# Side-chain swaps in a nanobody against translation initiation factor IF-1

The target is translation initiation factor IF-1 from Verrucomicrobiota.

Target sequence: MSRPGHIEEDGIVCEVRSECVCVVQLANGHKLWAGISRRDAGKQRLAVGDRVRVEISVYDVSRGRIVMPVRRETSDDI

Starting nanobody, numbered sequentially along the chain like the target: QVQLQQSGGGLVQAGGSLRLSCAASGRISSILLVGWFRQAPGKEREFVGGIFWGSGSTTYADSVRGRFTISRDDAKATVYLQMNSLKPEDTAVYYCATVLFGSTSNYNPAGYIWGQGTQVTVSS

Computed backbone of the complex, before any changes:
């Protein structure tokens, strides 16, 4: 459940810019900067192709926060 | 460009229902999301709920969750706000607003385009 004034969307990491910043593309083609805390980045690094959920403020859709790191895979197995 | 035309609203007694409409025209293929906001006299504009155009995912402010529902009609490019179990504190001017994405500036989207606003008054 997202915070008020935020929308959570599924997306795919299409670029990795640093350990804490990536570009995520949503199903409709929209790309945005997505961030993860340094603490969370230490738990799981982001990679191109990762499926992520991004929390996006309705006040600024150019940026989002990765809700939590997800497994580096394209399926739900394992 | 996208233009938003709002309709609906009005006066209703507490416990009643209203449906607001927000019709988009123009380059509707560029719509990223549509949000509903409201502003009561003397208060800041607050988010009510929104719908992401691609996925249809919705989110709501805690104050309206379970009472308000956002839906859309893709053929009419229209977003609806169904407001049930209305309370006097829901009285406000309601705005729909949209954000577009651009093919060349995906990381720096244009600001919101706002509808004209519609008054909702809930009497006790």
């Amino acid at each position: 459940m997202s915070r008020p004034g935020h929308i959570e969307e599924d997306g795919i990491v299409c670029e990795v810019r640093s350990e804490c910043v990536c570009v995520v593309q949503l199903a409709n083609g929209h790309k945005l900067w997505a961030g993860i805390s340094r603490r969370d980045a230490g738990k799981q690094r982001l990679a191109v192709g990762d499926r992520v959920r991004v929390e996006i403020s309705v006040y600024d859709v150019s940026r989002g926060r990765i809700v939590m790191p997800v497994r580096r895979e394209t399926s739900d197995d394992i | 460009q996208v233009q938003l035309q709002q309709s609906g609203g009005g006066l209703v007694q507490a416990g009643g229902s209203l449906r607001l409409s927000c019709a988009a025209s123009g380059r509707i293929s560029s719509i990223l999301l549509v949000g509903w906001f409201r502003q009561a006299p003397g208060k800041e504009r607050e988010f009510v709920g929104g719908i992401f155009w691609g996925s249809g995912s919705t989110t709501y402010a805690d104050s309206v969750r379970g009472r308000f529902t956002i839906s859309r009609d893709d053929a009419k490019a229209t977003v609806y706000l169904q407001m049930n179990s209305l309370k006097p504190e829901d009285t406000a001017v309601y705005y729909c607003a949209t954000v577009l994405f651009g093919s060349t500036s995906n990381y720096n989207p244009a600001g919101y385009i706002w509808g004209q606003g519609t008054q909702v008054t809930v009497s006790s």

All structures and binding effects described here are model predictions and should not be taken as experimental findings.

## S55H+S57D

The binder is modified through S55H+S57D, and its predicted affinity falls. In the starting design, CDR2 residues Ser55 and Ser57 hydrogen-bond to the target's Glu9. The variant has no reliable modelled pose, so its contacts are unknown. Aspartate may be repelled by the glutamate, and histidine may be too bulky. The starting design remains the current lead.

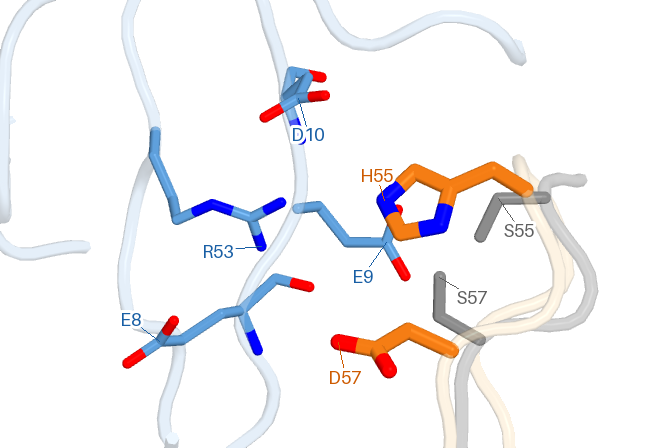
S55H+S57D near the target's Glu8, Glu9, Asp10 and Arg53, with old side chains in gray, new ones in orange and target residues in blue. The close-ups each come from a single predicted structure, whose polar contacts are dashed; some don't hold up in repeat predictions, and the text doesn't count them.

## G54S+G102D

The G54S+G102D variant outperforms the current lead in predicted binding. Ser54 in CDR2 only grazes the target's Asn28, as glycine did, and position 102 in CDR3 makes no lasting contact before or after. The contacts do not explain the gain, although replacing flexible glycines may steady the loops. Both swaps are carried forward.

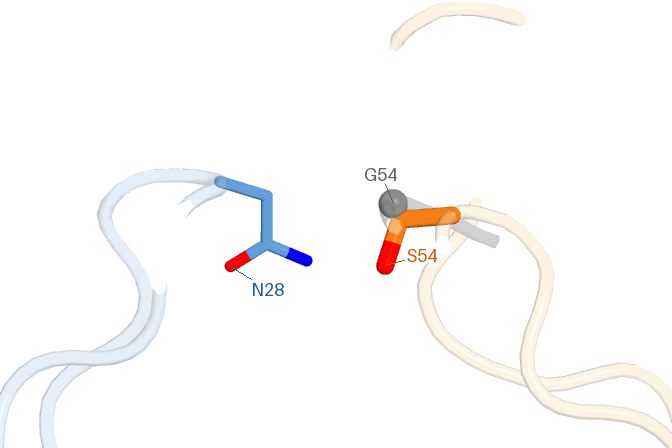
G54S beside the target's Asn28.

## N106Y+Y107M

For N106Y+Y107M, the prediction is essentially no change from the current lead. In CDR3, Asn106 rests against the target's Lys31, and the larger tyrosine also reaches Val23 and Trp33. Met107 keeps Tyr107's packing on the target's Trp33 but loses its hydrogen bond to Glu15. Gain and loss may cancel, and neither swap is kept.

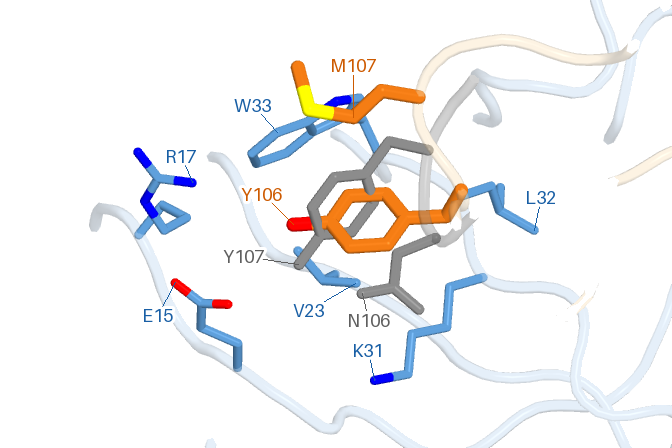
N106Y+Y107M with the target's Glu15, Val23, Lys31 and Trp33.

## F101I+S105P

With F101I+S105P, predicted affinity rises sharply. In CDR3, Ile101 lies against the target's Asn28 and His30, as phenylalanine did. Ser105 had no stable contact, whereas Pro105 packs against the target's Val23, Lys31 and Trp33 and makes a backbone hydrogen bond to Trp33. The binder's Asp102 also gains backbone hydrogen bonds to His30 and Lys31.

The loop appears to settle along a target strand, where valine, tryptophan and the hydrocarbon stem of lysine offer a nonpolar surface. The swaps share the credit, and this variant becomes the current lead.

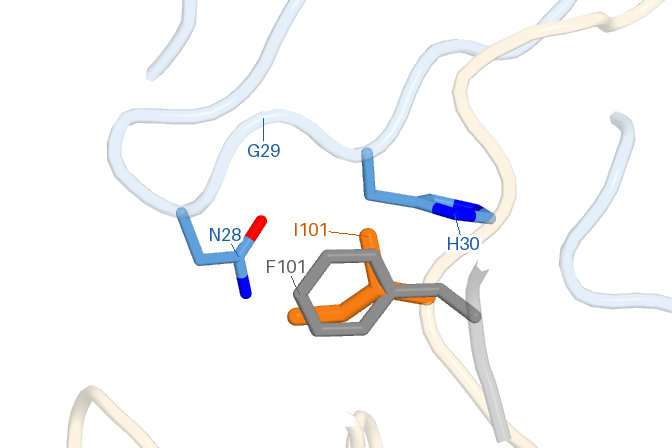
F101I beside the target's Asn28, Gly29 and His30.

## I101H+N108I

The I101H+N108I variant underperforms the current lead in modelled binding. His101 still meets the target's His30 but loses isoleucine's contact with Asn28. Further along CDR3, Ile108 merely brushes the target's Ser62, where asparagine had no steady partner. That touch probably cannot repay the reduced packing, and the lead stands.

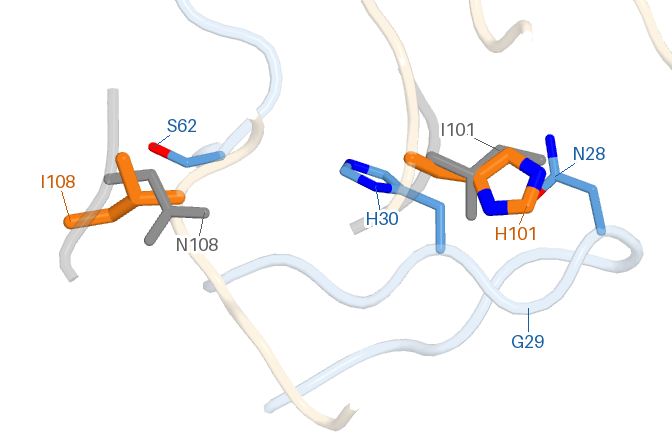
I101H+N108I with the target's Asn28, His30 and Ser62.

## D102P+P105N

For D102P+P105N, the prediction is a large regression. Pro102 touches the target's His30 but loses the backbone hydrogen bonds to His30 and Lys31, consistent with proline's lack of an amide hydrogen. Polar Asn105 gives up Pro105's hold on the target's Val23, Lys31 and Trp33. The binder's Tyr107 picks up Val23 and Lys31, apparently without compensating. Both swaps are dropped.

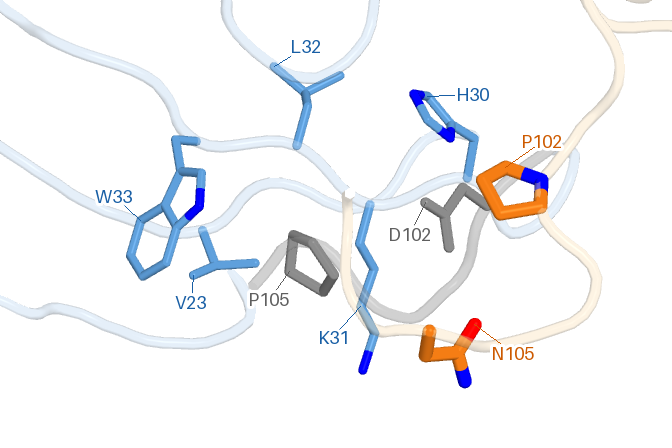
D102P+P105N along the target's Val23, His30, Lys31 and Trp33.

## L32Q+G50I

The swaps L32Q+G50I send predicted affinity steeply down. The binder's Leu32, in CDR1, packs against the target's His30 and Val61, while Gly50 in CDR2 lightly touches Ile7. No dependable pose emerges for the variant. Glutamine may bring polarity to a site that prefers hydrocarbon, or isoleucine may not fit where glycine sat. The lead is unchanged.

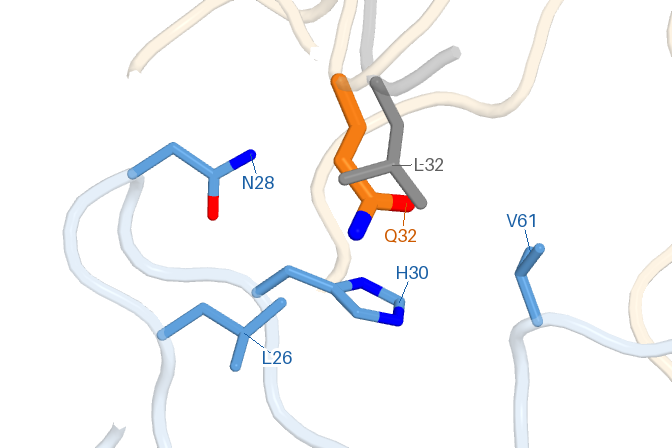
L32Q among the target's Leu26, Asn28, His30 and Val61.

## P109S+Y112H

The P109S+Y112H variant's predicted binding trails the current lead. In CDR3, Ser109 skims the target's Asp60 and Ser62 much as proline did, and also Val61. His112 preserves tyrosine's hydrogen bond to the target's Val58 backbone and adds packing on Tyr59. The binder's framework Asp62, however, loses contact with the target's Pro4. These small shifts give no clear cause, and the variant is set aside.

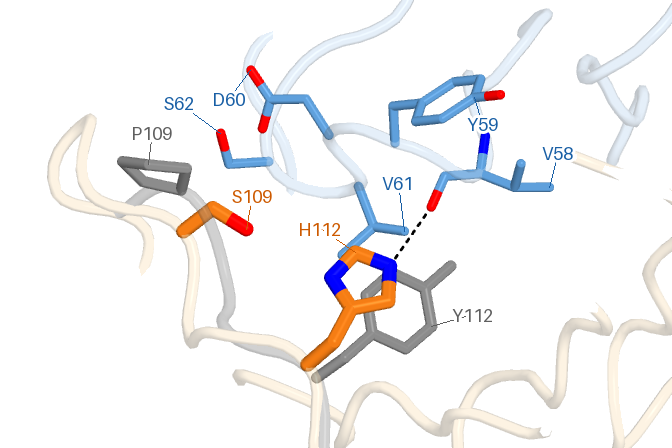
P109S+Y112H beside the target loop from Val58 to Ser62.

## D102I+S103W

For D102I+S103W, computed binding is about level with the current lead. Ile102 retains the backbone hydrogen bonds to the target's His30 and Lys31 and adds packing on His30, Val61 and Ser62. Trp103 leans on the target's Gly29, which serine hardly touched. The main chain at 102 seems to matter more than its charge, and extra contact brings no evident benefit. Neither swap is adopted.

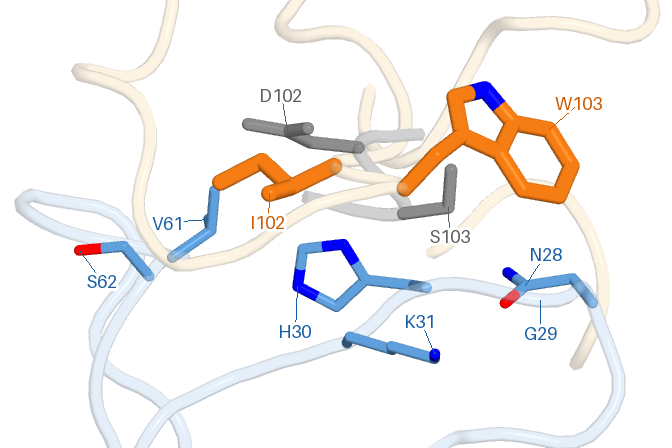
D102I+S103W with the target's Gly29, His30, Lys31, Val61 and Ser62.

## L32I+L33I

When L32I+L33I modifies CDR1, predicted affinity falls markedly. Ile32 keeps leucine's contacts with the target's His30 and Val61, and Ile33 keeps Val58 while adding Val61. The losses appear in CDR3, where Asp102 gives up its backbone hydrogen bonds and Pro105 leaves the target's Lys31. Isoleucine branches closer to the backbone than leucine, which may be enough to displace the neighboring loop. The leucines stay.

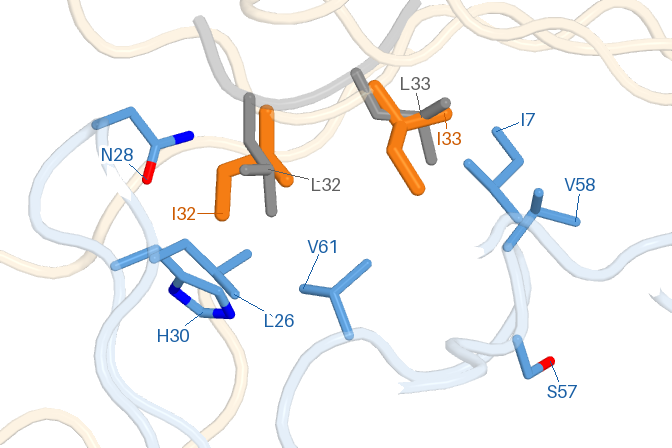
L32I+L33I near the target's His30, Val58 and Val61.

## S55H+P105M

The S55H+P105M variant binds less well than the current lead in the prediction. His55 only brushes the target's Glu9, and the hydrogen bonds to it from both Ser55 and Ser57 disappear. Met105 covers the target's Val23, Lys31, Leu32 and Trp33 but lacks proline's backbone hydrogen bond to Trp33. With packing preserved, the lost hydrogen bonds are the likelier cause. The lead is retained.

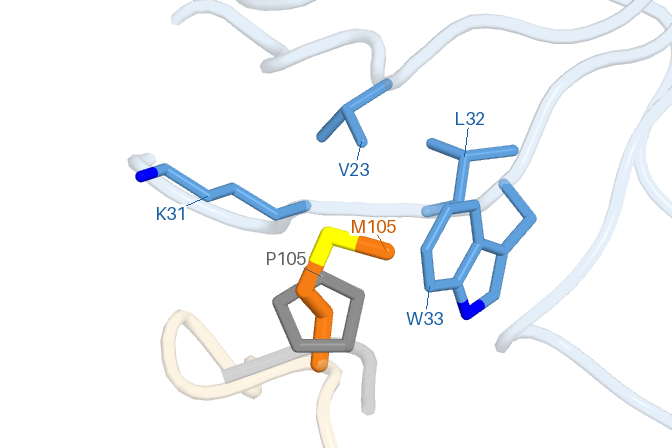
P105M against the target's Val23, Lys31, Leu32 and Trp33.

## L33T+D102E

For L33T+D102E, the modelled result is a major step back. The binder's Leu33 packs against the target's Val58, but the smaller, more polar threonine only grazes Val58 and Val61. Glu102 keeps the backbone hydrogen bonds and adds packing on the target's His30. In the framework, Phe37 gains the target's Tyr59 while Asp62 loses Pro4. Weaker packing at 33 is a plausible cause, though not isolated. Both swaps are discarded.

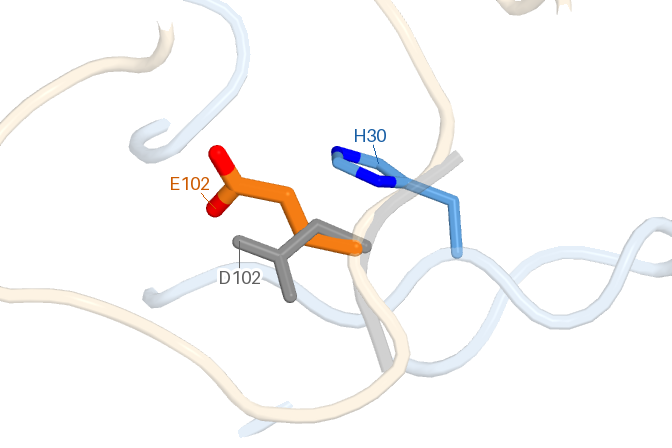
D102E beside the target's His30.

## L32F+S57Y

Under L32F+S57Y, predicted affinity drops heavily. Phe32 extends beyond the target's His30 and Val61 to Ile7, Leu26 and Asn28, while the binder's Phe52 loses Leu26. Tyr57 trades serine's hydrogen bond to the target's Glu9 for one to Ser2 and packing on Ile7. The new rings may crowd a site that was already filled, so more contact need not mean a better fit. The lead holds.

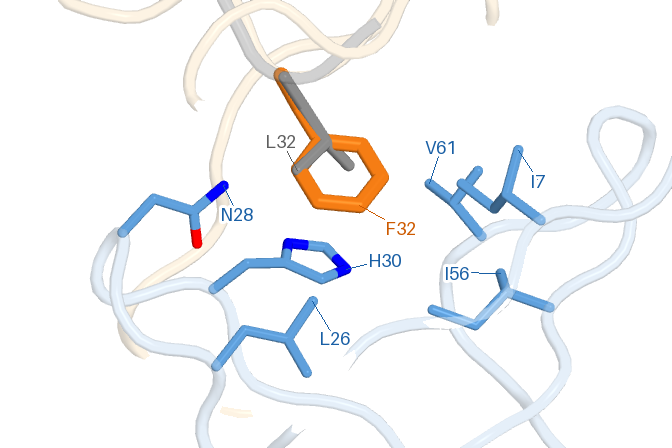
L32F among the target's Ile7, Leu26, Asn28, His30 and Val61.

## D102Y+P105I

The D102Y+P105I variant roughly parallels the current lead in predicted binding. Tyr102 preserves the backbone hydrogen bonds and adds packing on the target's His30, Val61 and Ser62. Ile105 covers the target's Val23, Lys31, Leu32 and Trp33, without proline's hydrogen bond. This suggests that nonpolar coverage at 105 need not come from proline. Neither swap is carried forward.

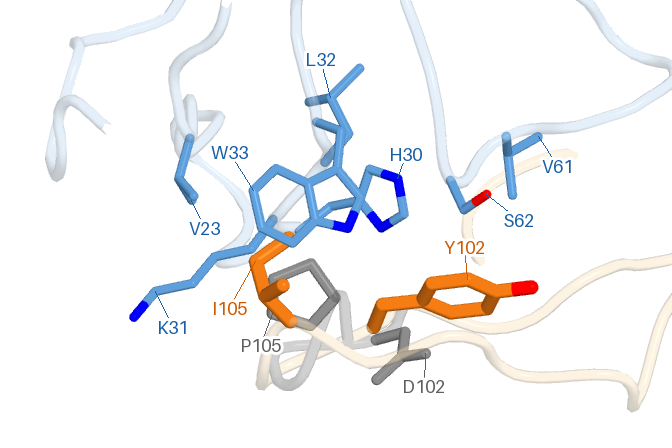
D102Y+P105I with the target's Val23, His30, Lys31, Trp33 and Val61.

## S54H+Y112L

For S54H+Y112L, the prediction is a decline. In the current lead, Ser54 hydrogen-bonds to the target's Asn28, whereas histidine only rests against it. Leu112 cannot reproduce tyrosine's hydrogen bond to the target's Val58 backbone and has no steady contact. Either missing bond could account for the result, and the lead is kept.

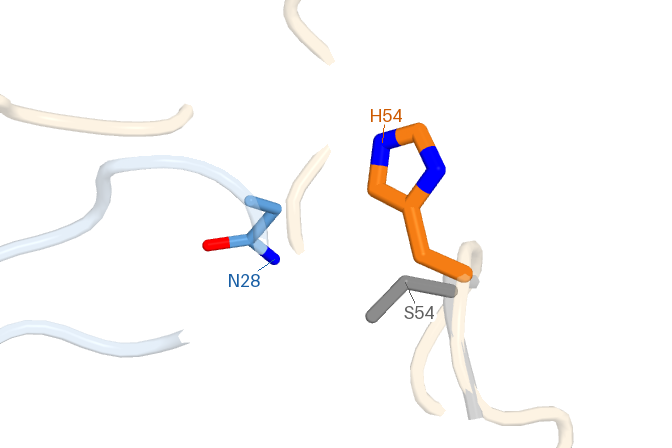
S54H beside the target's Asn28.

## F52L+P109L

The binder is altered through F52L+P109L, and its predicted affinity weakens. In CDR2, Leu52 keeps phenylalanine's contacts with the target's Ile7 and Glu9 but loses Leu26. Leu109 packs on the target's Tyr59, where proline skimmed Asp60 and Ser62.

Elsewhere, the binder's Ser54 packs on Asn28, and its Tyr107 gains contact with His30 and a backbone hydrogen bond with Val61. Asp62 loses the target's Pro4, however, and Asp102 loses its backbone hydrogen bonds. The interface seems to rearrange at a net cost, and the variant is dropped.

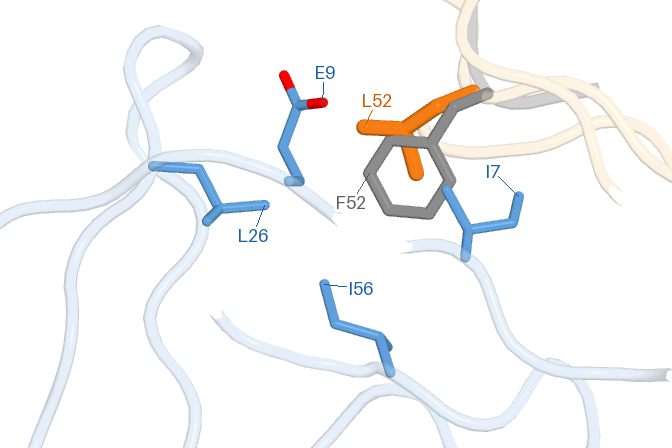
F52L among the target's Ile7, Glu9, Leu26 and Ile56.

## S103P+N106S

The S103P+N106S variant surpasses the current lead in predicted binding. Pro103 only skims the target's Gly29 and Lys31, as serine did. Ser106 makes a backbone hydrogen bond to the target's Trp33, which asparagine scarcely touched. Proline may stiffen CDR3 while the smaller serine lets it approach the strand, though their effects cannot be separated. This variant becomes the current lead.

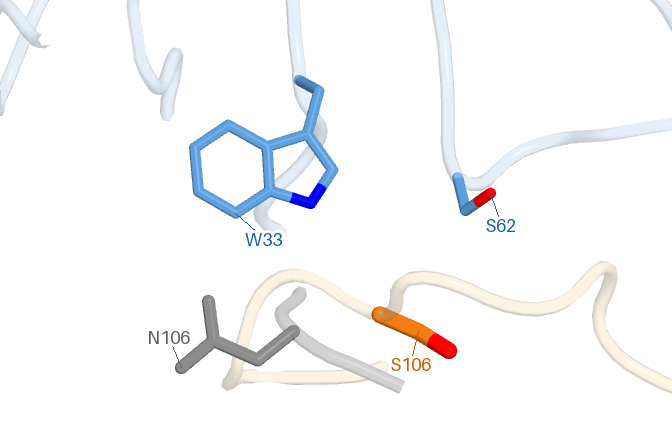
N106S with the target's Trp33 and Ser62.

## F52R+P109K

For F52R+P109K, the prediction is a severe regression. In the current lead, Phe52 packs against the target's Ile7, Glu9 and Ile56, and Pro109 against Asp60. The variant yields no trustworthy pose. Although positive charges might seem to suit those acidic neighbors, arginine probably replaces the ring poorly between the isoleucines, and lysine may loosen CDR3. Neither swap is kept.

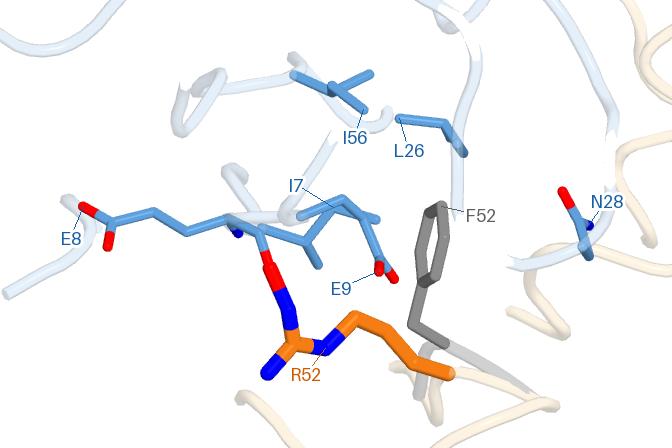
F52R among the target's Ile7, Glu9, Leu26 and Ile56.

## The final design

The best design overall carries G54S+F101I+G102D+S103P+S105P+N106S. It is predicted to bind far better than the starting nanobody, with a confidently modelled interface.

Final sequence: QVQLQQSGGGLVQAGGSLRLSCAASGRISSILLVGWFRQAPGKEREFVGGIFWSSGSTTYADSVRGRFTISRDDAKATVYLQMNSLKPEDTAVYYCATVLIDPTPSYNPAGYIWGQGTQVTVSS

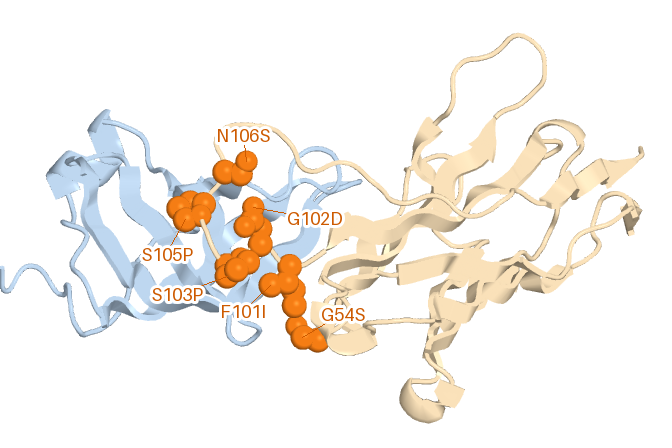
The final complex, with the target in pale blue, the binder in pale orange and side chains that differ from the start as orange spheres.

## What this target wants from a binder

The predictions favor a CDR3 that lies along the target from His30 to Trp33, with backbone hydrogen bonds from binder positions 102 and 106. Position 102 accepts aspartate, isoleucine or tyrosine in the combinations tried. Position 105 suits a nonpolar residue, such as proline or isoleucine, over the target's Val23, Lys31 and Trp33. Ile101, Pro103 and Ser106 accompany the predicted gains, and Tyr112 bonds to the target's Val58 backbone.

In CDR1, the predictions favor leucines at 32 and 33 against the target's His30, Val58 and Val61. In CDR2, they favor aromatic Phe52 over the target's Ile7 and Ile56, with small hydroxyl side chains at 54 for Asn28 and at 55 and 57 for Glu9.

Because the swaps come in pairs, the cautions are inferences. The predictions argue against reshaping the CDR1 leucines, enlarging the CDR2 serines, shrinking or charging Phe52, and placing proline at 102 or a polar residue at 105. Added bulk is not favored when it costs existing hydrogen bonds.